# Designing a minibinder for the lactose-specific IIa component of the PTS system

The target was the lactose-specific IIa component of the PTS system from Bacillota.

Target sequence: MEGLELICFEIISSVGMARSLYIEAIQEAKVGNFEQAQELIKQGDESFTEGHHSHAKLIQQEAGGEATQMTLLLTHAEDQLMSAEAFKILSQEFMDLYKEIKK

Starting binder sequence: HSSSSSEEEKKARREILSVILKYNESNTEKALSYAEVAEQIVDALLKDSNLSKRSQKFAKRLKKDVKDVIKILEQELKRVKEAIKEVEALQ

Folding the sequences together gives this model.
Amino acid sequence: MEGLELICFEIISSVGMARSLYIEAIQEAKVGNFEQAQELIKQGDESFTEGHHSHAKLIQQEAGGEATQMTLLLTHAEDQLMSAEAFKILSQEFMDLYKEIKK
Amino acid sequence: HSSSSSEEEKKARREILSVILKYNESNTEKALSYAEVAEQIVDALLKDSNLSKRSQKFAKRLKKDVKDVIKILEQELKRVKEAIKEVEALQ
Repeated sequence: MEGLELICFEIISSVGMARSLYIEAIQEAKVGNFEQAQELIKQGDESFTEGHHSHAKLIQQEAGGEATQMTLLLTHAEDQLMSAEAFKILSQEFMDLYKEIKK
Repeated sequence: HSSSSSEEEKKARREILSVILKYNESNTEKALSYAEVAEQIVDALLKDSNLSKRSQKFAKRLKKDVKDVIKILEQELKRVKEAIKEVEALQ
């Protein structure tokens, strides 16, 4: 077993990277660098996919620790996934907005 | 041997859990800061009198979604802070 804590750290790290990339994409879209913004979104999507892959490993492995501790750590990993998806949506909305403004 | 080893592994797991939760707290705080900057950007756009009606419509929807993200992150931050307190109480 690879350790539940390590898998959760991988999720948090991967989706943290995705969030940073999506935020950077918003900044590039603001200044009209749409090709760079799209590349950053693509990189964010790759990191986000890695987080989902790690989450799938977590689902496949049953937790062996205390239920309270495992539940809290699992909840935080899932919260991170949800918030990273929210930033993915925001980055696409900002891209669309700035493209509309610059028409 | 196994009993003593099990207690040491349990302690090490709690320490690792604490480190992970504090890392998560830091990342969530940074994400919240970024979401607040995104809200400032949208607010500035909504004050721009040269913005077309179509762009205003996009910006208004984006404002709502940014506010929802801020609310989600505030709830995540609260939960992770409580989890840290719970883990520290086990020690």

All structures and binding outcomes described here were predicted computationally, and none was measured by experiment.

## Trial 1: A to K at position 31, R to M at position 54

In the binder's first helix, A31 lay against target R19 and F87; in its second, R54 formed a salt bridge with target E100. Mutating both was predicted to weaken binding. The variant had no reliable pose, but a lysine near R19 and the loss of the salt bridge were both plausible liabilities. The starting design remained the current lead.

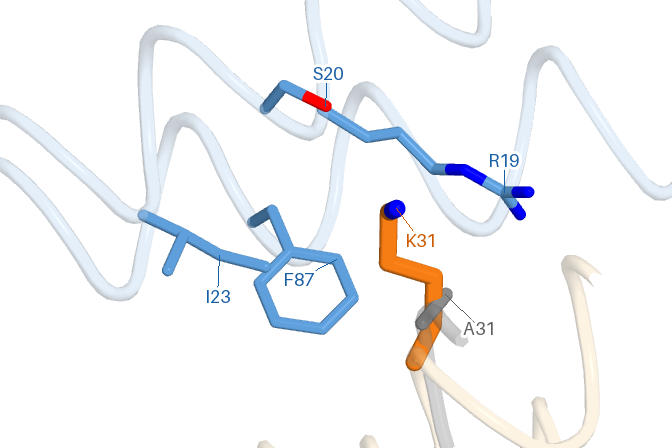
A to K at position 31 near target R19 and F87, with the old side chain gray, the new one orange and target residues blue. Only one of the repeated predictions is pictured each time, with dashes for its possible hydrogen bonds; the description keeps to bonds found in a majority of the models.

## Trial 2: V to I at position 37, L to F at position 62

Binder V37, in the first helix, had no lasting target contact, whereas L62, in the second, rested on target E93 and F94. The pair was predicted to be severely damaging and was dropped. No dependable pose emerged. An aromatic ring may have been too bulky at 62, although the mutations were not separated.

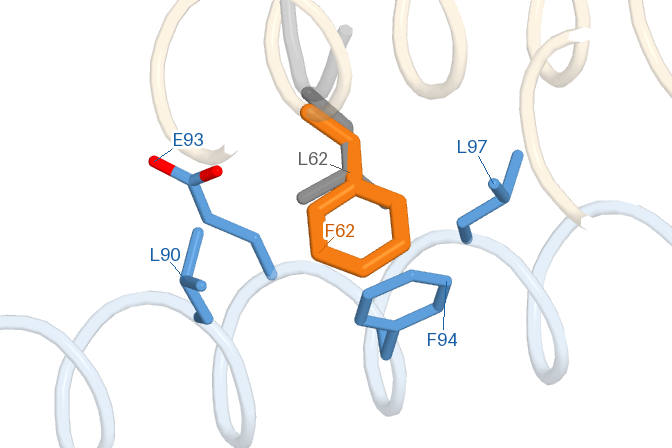
L to F at position 62, overlaid on the earlier pose, with target E93 and F94.

## Trial 3: N to Q at position 24, L to K at position 62

Binder N24 touched target I12 and hydrogen-bonded to target Q80, while L62 met target E93 and F94. Predicted affinity decreased sharply, and neither mutation was kept. The binder's placement became uncertain. Lysine might have paired with E93, but placing its charge beside nonpolar F94 could have cost more.

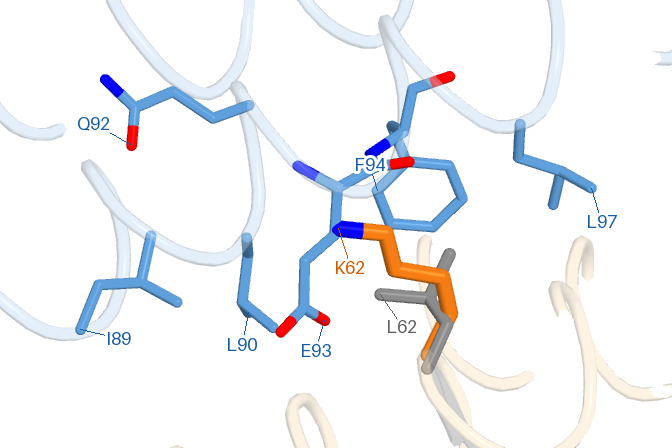
L to K at position 62, overlaid on the earlier pose, with target L90, E93 and F94.

## Trial 4: Y to A at position 34

The binder's Y34, in the first helix, leaned on target I23. Its replacement was predicted to be tolerated, with no gain to justify adopting it. Alanine still reached I23, suggesting that the ring contributed little in this design.

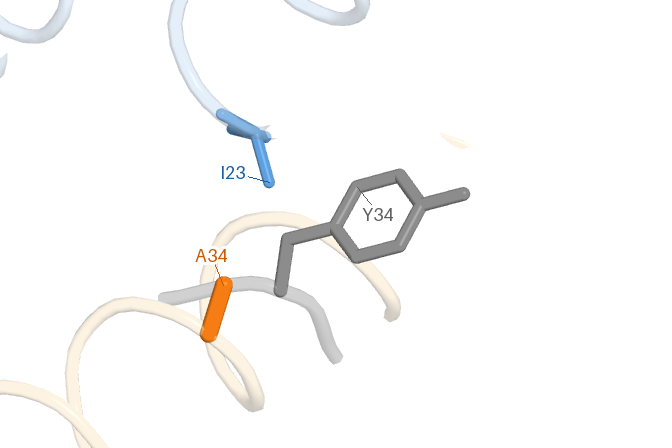
Y to A at position 34, with target I23.

## Trial 5: F to L at position 58, L to K at position 62

These second-helix residues covered adjoining target surface, F58 on L97 and E100, and L62 on E93 and F94. The predicted effect was strongly negative, and the pair was discarded. Again there was no trustworthy pose. Lysine at 62 was common to this trial and trial 3, making it the likelier cause, though it was never tested alone.

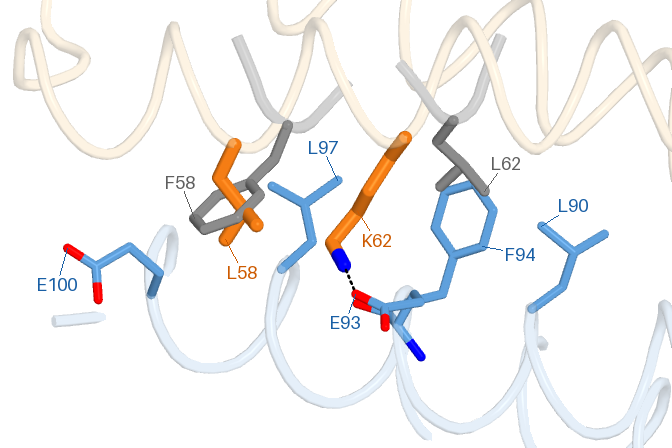
F to L at position 58 and L to K at position 62, with target E93, F94, L97 and E100.

## Trial 6: Y to Q at position 23

Binder Y23 sat against target I12. The mutation left predicted affinity about level and was not retained. Glutamine made no stable target contact and binder N24 stopped packing against target Q80, but binder T28 gained a hydrogen bond to target R19. The tyrosine appeared dispensable.

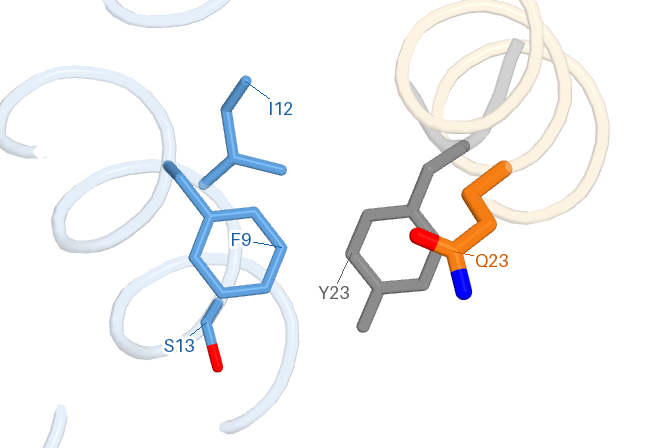
Y to Q at position 23, with target F9, I12 and S13.

## Trial 7: A to D at position 83

Late in the binder's second helix, A83 touched target L72 and H76. The mutation was predicted to be advantageous, and the variant became the current lead. Aspartate kept the L72 contact and hydrogen-bonded to H76. Binder L17 also reached target L72, while binder E76 lost a hydrogen bond to target S83. The gain probably came from giving the histidine a polar partner, which a methyl group could not be.

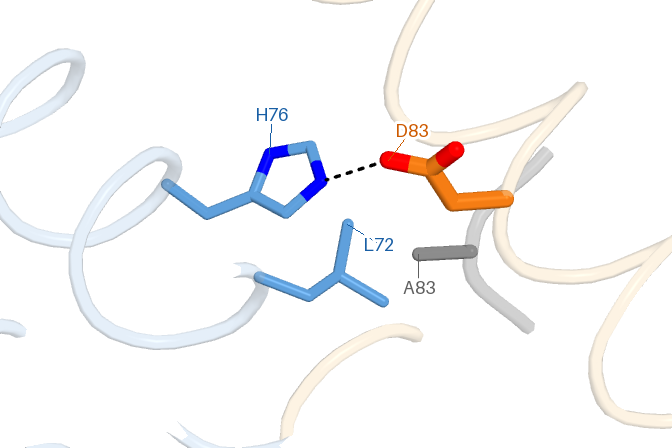
A to D at position 83, with target L72 and H76.

## Trial 8: L to I at position 45, V to I at position 69

Binder L45, in the first helix, contacted target Y98 and I101; V69, in the second, contacted target F87 and L90. Together the mutations were predicted to be neutral, so the current lead stood. Binder I45 added target L97, I69 traded target F87 for A86, and F58 reached target D96. These conservative swaps seemed only to redistribute the packing.

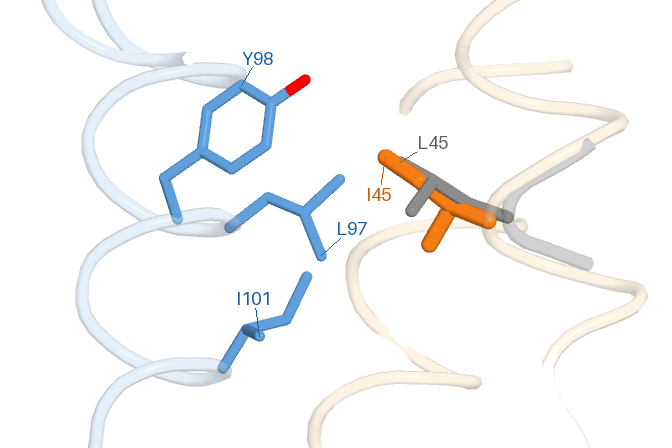
L to I at position 45, with target L97, Y98 and I101.

## Trial 9: I to L at position 41, L to N at position 62

Binder I41, in the first helix, only grazed target K30, F94 and Y98, while L62 lay on target E93 and F94. Predicted affinity decreased, and the pair was set aside. L41 settled against K30. N62 hydrogen-bonded to the E93 backbone and touched target L97, but left F94, which binder V66 now contacted. A polar amide may have suited this largely nonpolar patch poorly, though a cost from L41 could not be excluded.

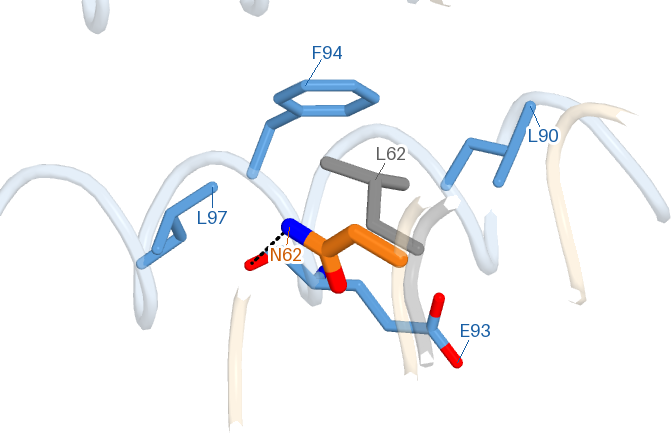
L to N at position 62, with target L90, E93, F94 and L97.

## Trial 10: L to F at position 45

Binder L45 still rested on target Y98 and I101. An aromatic replacement was predicted to be tolerated but was not taken forward. Phenylalanine kept those contacts and added target L97, and binder F58 reached target D96. The site apparently had room for a ring without rewarding it.

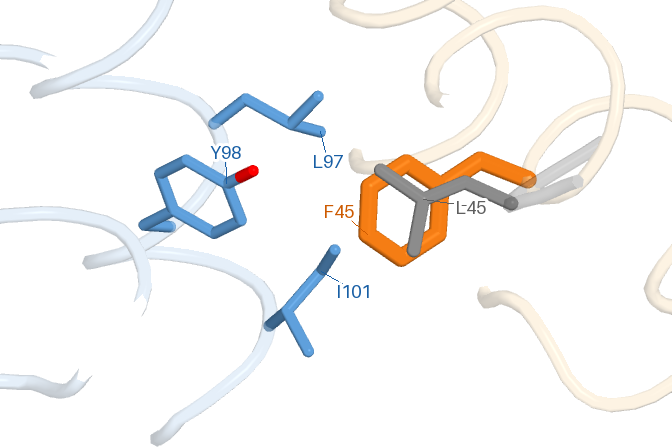
L to F at position 45, with target L97, Y98 and I101.

## Trial 11: N to V at position 24, R to H at position 61

Binder N24 touched target I12 and hydrogen-bonded to Q80, while R61, in the second helix, brushed target E93. The pair was predicted to strengthen binding and joined D83 in the current lead. V24 gave up the hydrogen bond but packed against both I12 and Q80; H61 remained marginal. Binder Y34, I41 and F58 gained contacts with target Q27, K30 and D96, respectively. Valine may have matched nonpolar I12 better, but neither mutation was isolated.

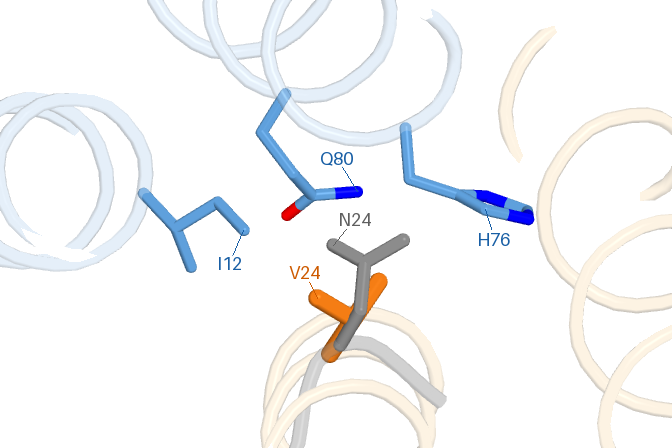
N to V at position 24, with target I12, H76 and Q80.

## Trial 12: Y to F at position 34, I to D at position 41

Binder Y34 now lay across target I23, I26 and Q27, and I41 against target K30. The predicted effect was positive, and both mutations entered the current lead. F34 kept the tyrosine's contacts and added target F87, while D41 formed a salt bridge with K30. Binder H61 gained a hydrogen bond to target E93 and L62 reached target L97, though L45 lost target Y98. Removing a hydroxyl from a nonpolar patch and pairing opposite charges could each have helped.

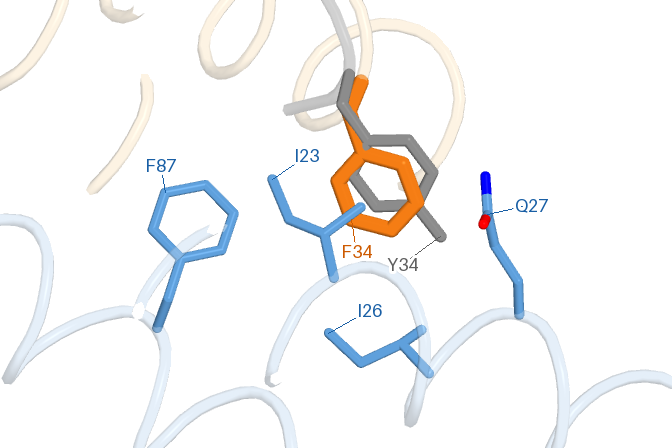
Y to F at position 34, with target I23, I26, Q27 and F87.

## Trial 13: L to I at position 45, R to K at position 54

Binder L45 touched target I101, and R54 was salt-bridged to target E100. Predicted affinity hardly moved, and the current lead was kept. I45 regained target Y98, and K54 preserved the bridge, suggesting that either positive side chain would serve. Elsewhere, binder L51 lost target I101 and binder E76 hydrogen-bonded to target Q80.

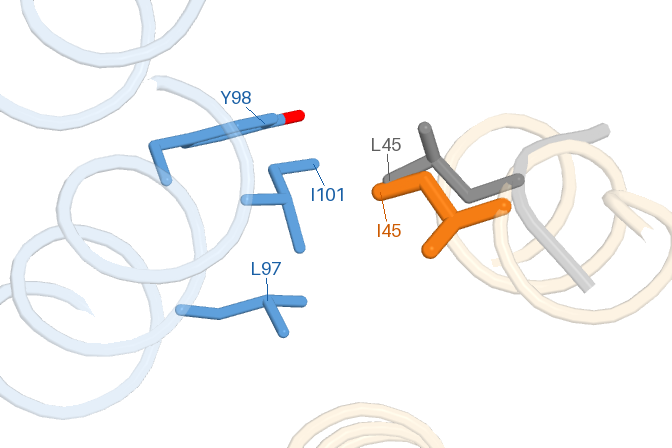
L to I at position 45, with target L97, Y98 and I101.

## Trial 14: A to S at position 35

Binder A35, in the first helix, made only glancing contact with target F87. The mutation was predicted to be tolerated and was not adopted. Serine was just as peripheral, which probably explained the indifference. Small shifts elsewhere, including loss of the hydrogen bond from binder T28 to target Q80, had no evident net cost.

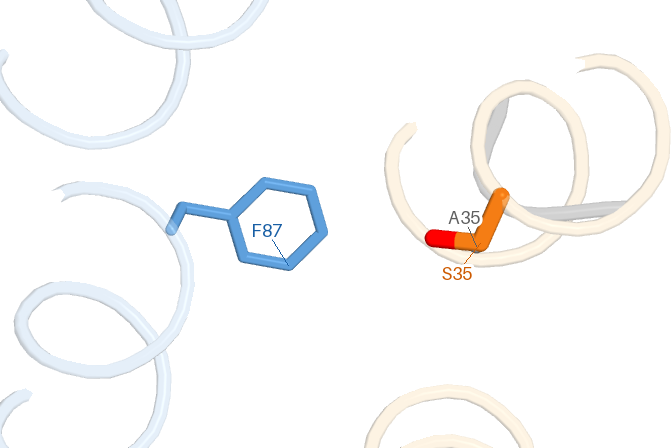
A to S at position 35, with target F87.

## Trial 15: A to V at position 38, H to V at position 61

Binder A38, in the first helix, met target F94, and H61 hydrogen-bonded to target E93. The predicted effect was neutral, leaving the current lead in place. V38 stayed on F94, while V61 scarcely reached E93. The hydrogen bond seemed to matter little, unless the larger residue at 38 offset its loss.

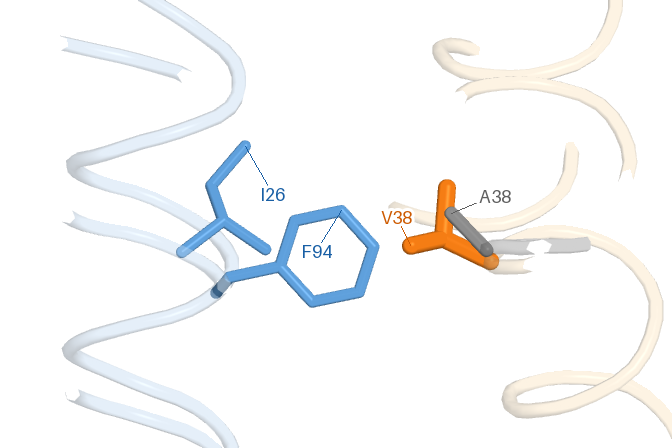
A to V at position 38, with target I26 and F94.

## Trial 16: L to A at position 62, E to A at position 76

In the binder's second helix, L62 covered target E93, F94 and L97, and E76 lay against the like-charged target D79. The pair was predicted to be tolerated, without displacing the current lead. A62 retained only F94, and A76 touched D79 without repulsion; several nearby contacts also shifted. Relief of that repulsion may have balanced the lost packing, or position 62 may simply have accepted a small nonpolar residue more readily than a bulky or polar one.

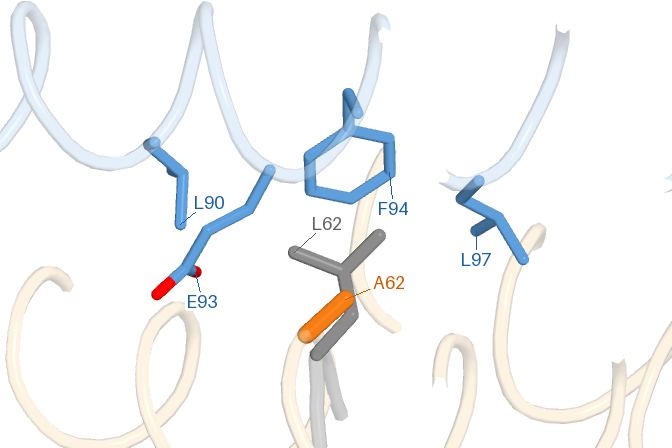
L to A at position 62, with target L90, E93, F94 and L97.

## The final design

The best design came from trial 12 and carried V24, F34, D41, H61 and D83. Its predicted binding was far better than that of the start, with a confidently modelled interface.

Final binder sequence: HSSSSSEEEKKARREILSVILKYVESNTEKALSFAEVAEQDVDALLKDSNLSKRSQKFAKHLKKDVKDVIKILEQELKRVKEDIKEVEALQ

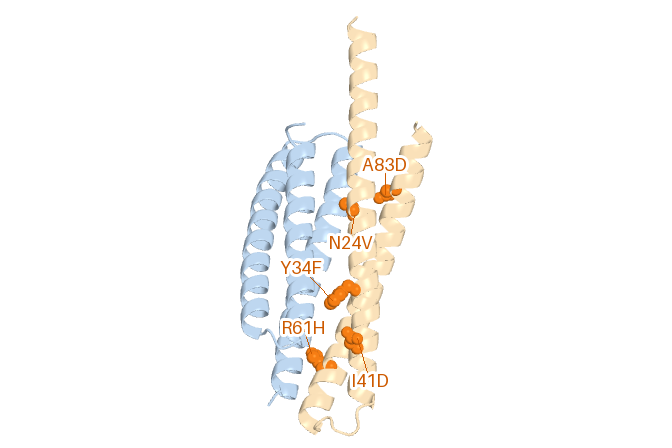
The final complex, with the target pale blue, the binder pale orange and the mutated side chains as orange spheres.

## What the target wants from a binder

The predictions favored a paired-helix binder with nonpolar side chains along the target's hydrophobic surface. Binder L17, I20 and V24 covered target L72, L73, F9 and I12. Binder F34, V69 and L73 gathered around target F87, while A38, V42, F58, L62 and V66 covered target L90, F94 and L97. Many of these positions were never varied, so their roles rest on the modelled structure.

Polar target residues were best met by complementary partners. The clearest case was aspartate at binder position 83, facing target H76. Aspartate at 41, facing target K30, was favored together with F34, as was V24 together with H61. Arginine or lysine at 54 maintained the salt bridge to target E100. Binder positions 23, 35 and 45 were permissive toward the substitutions tried.

The predictions argued against lysine, phenylalanine or asparagine at binder position 62, and against combining lysine at 31 with loss of the positive charge at 54, although all this evidence came from paired mutations. At 62 they favored leucine or alanine, a modest nonpolar side chain that kept contact with target F94.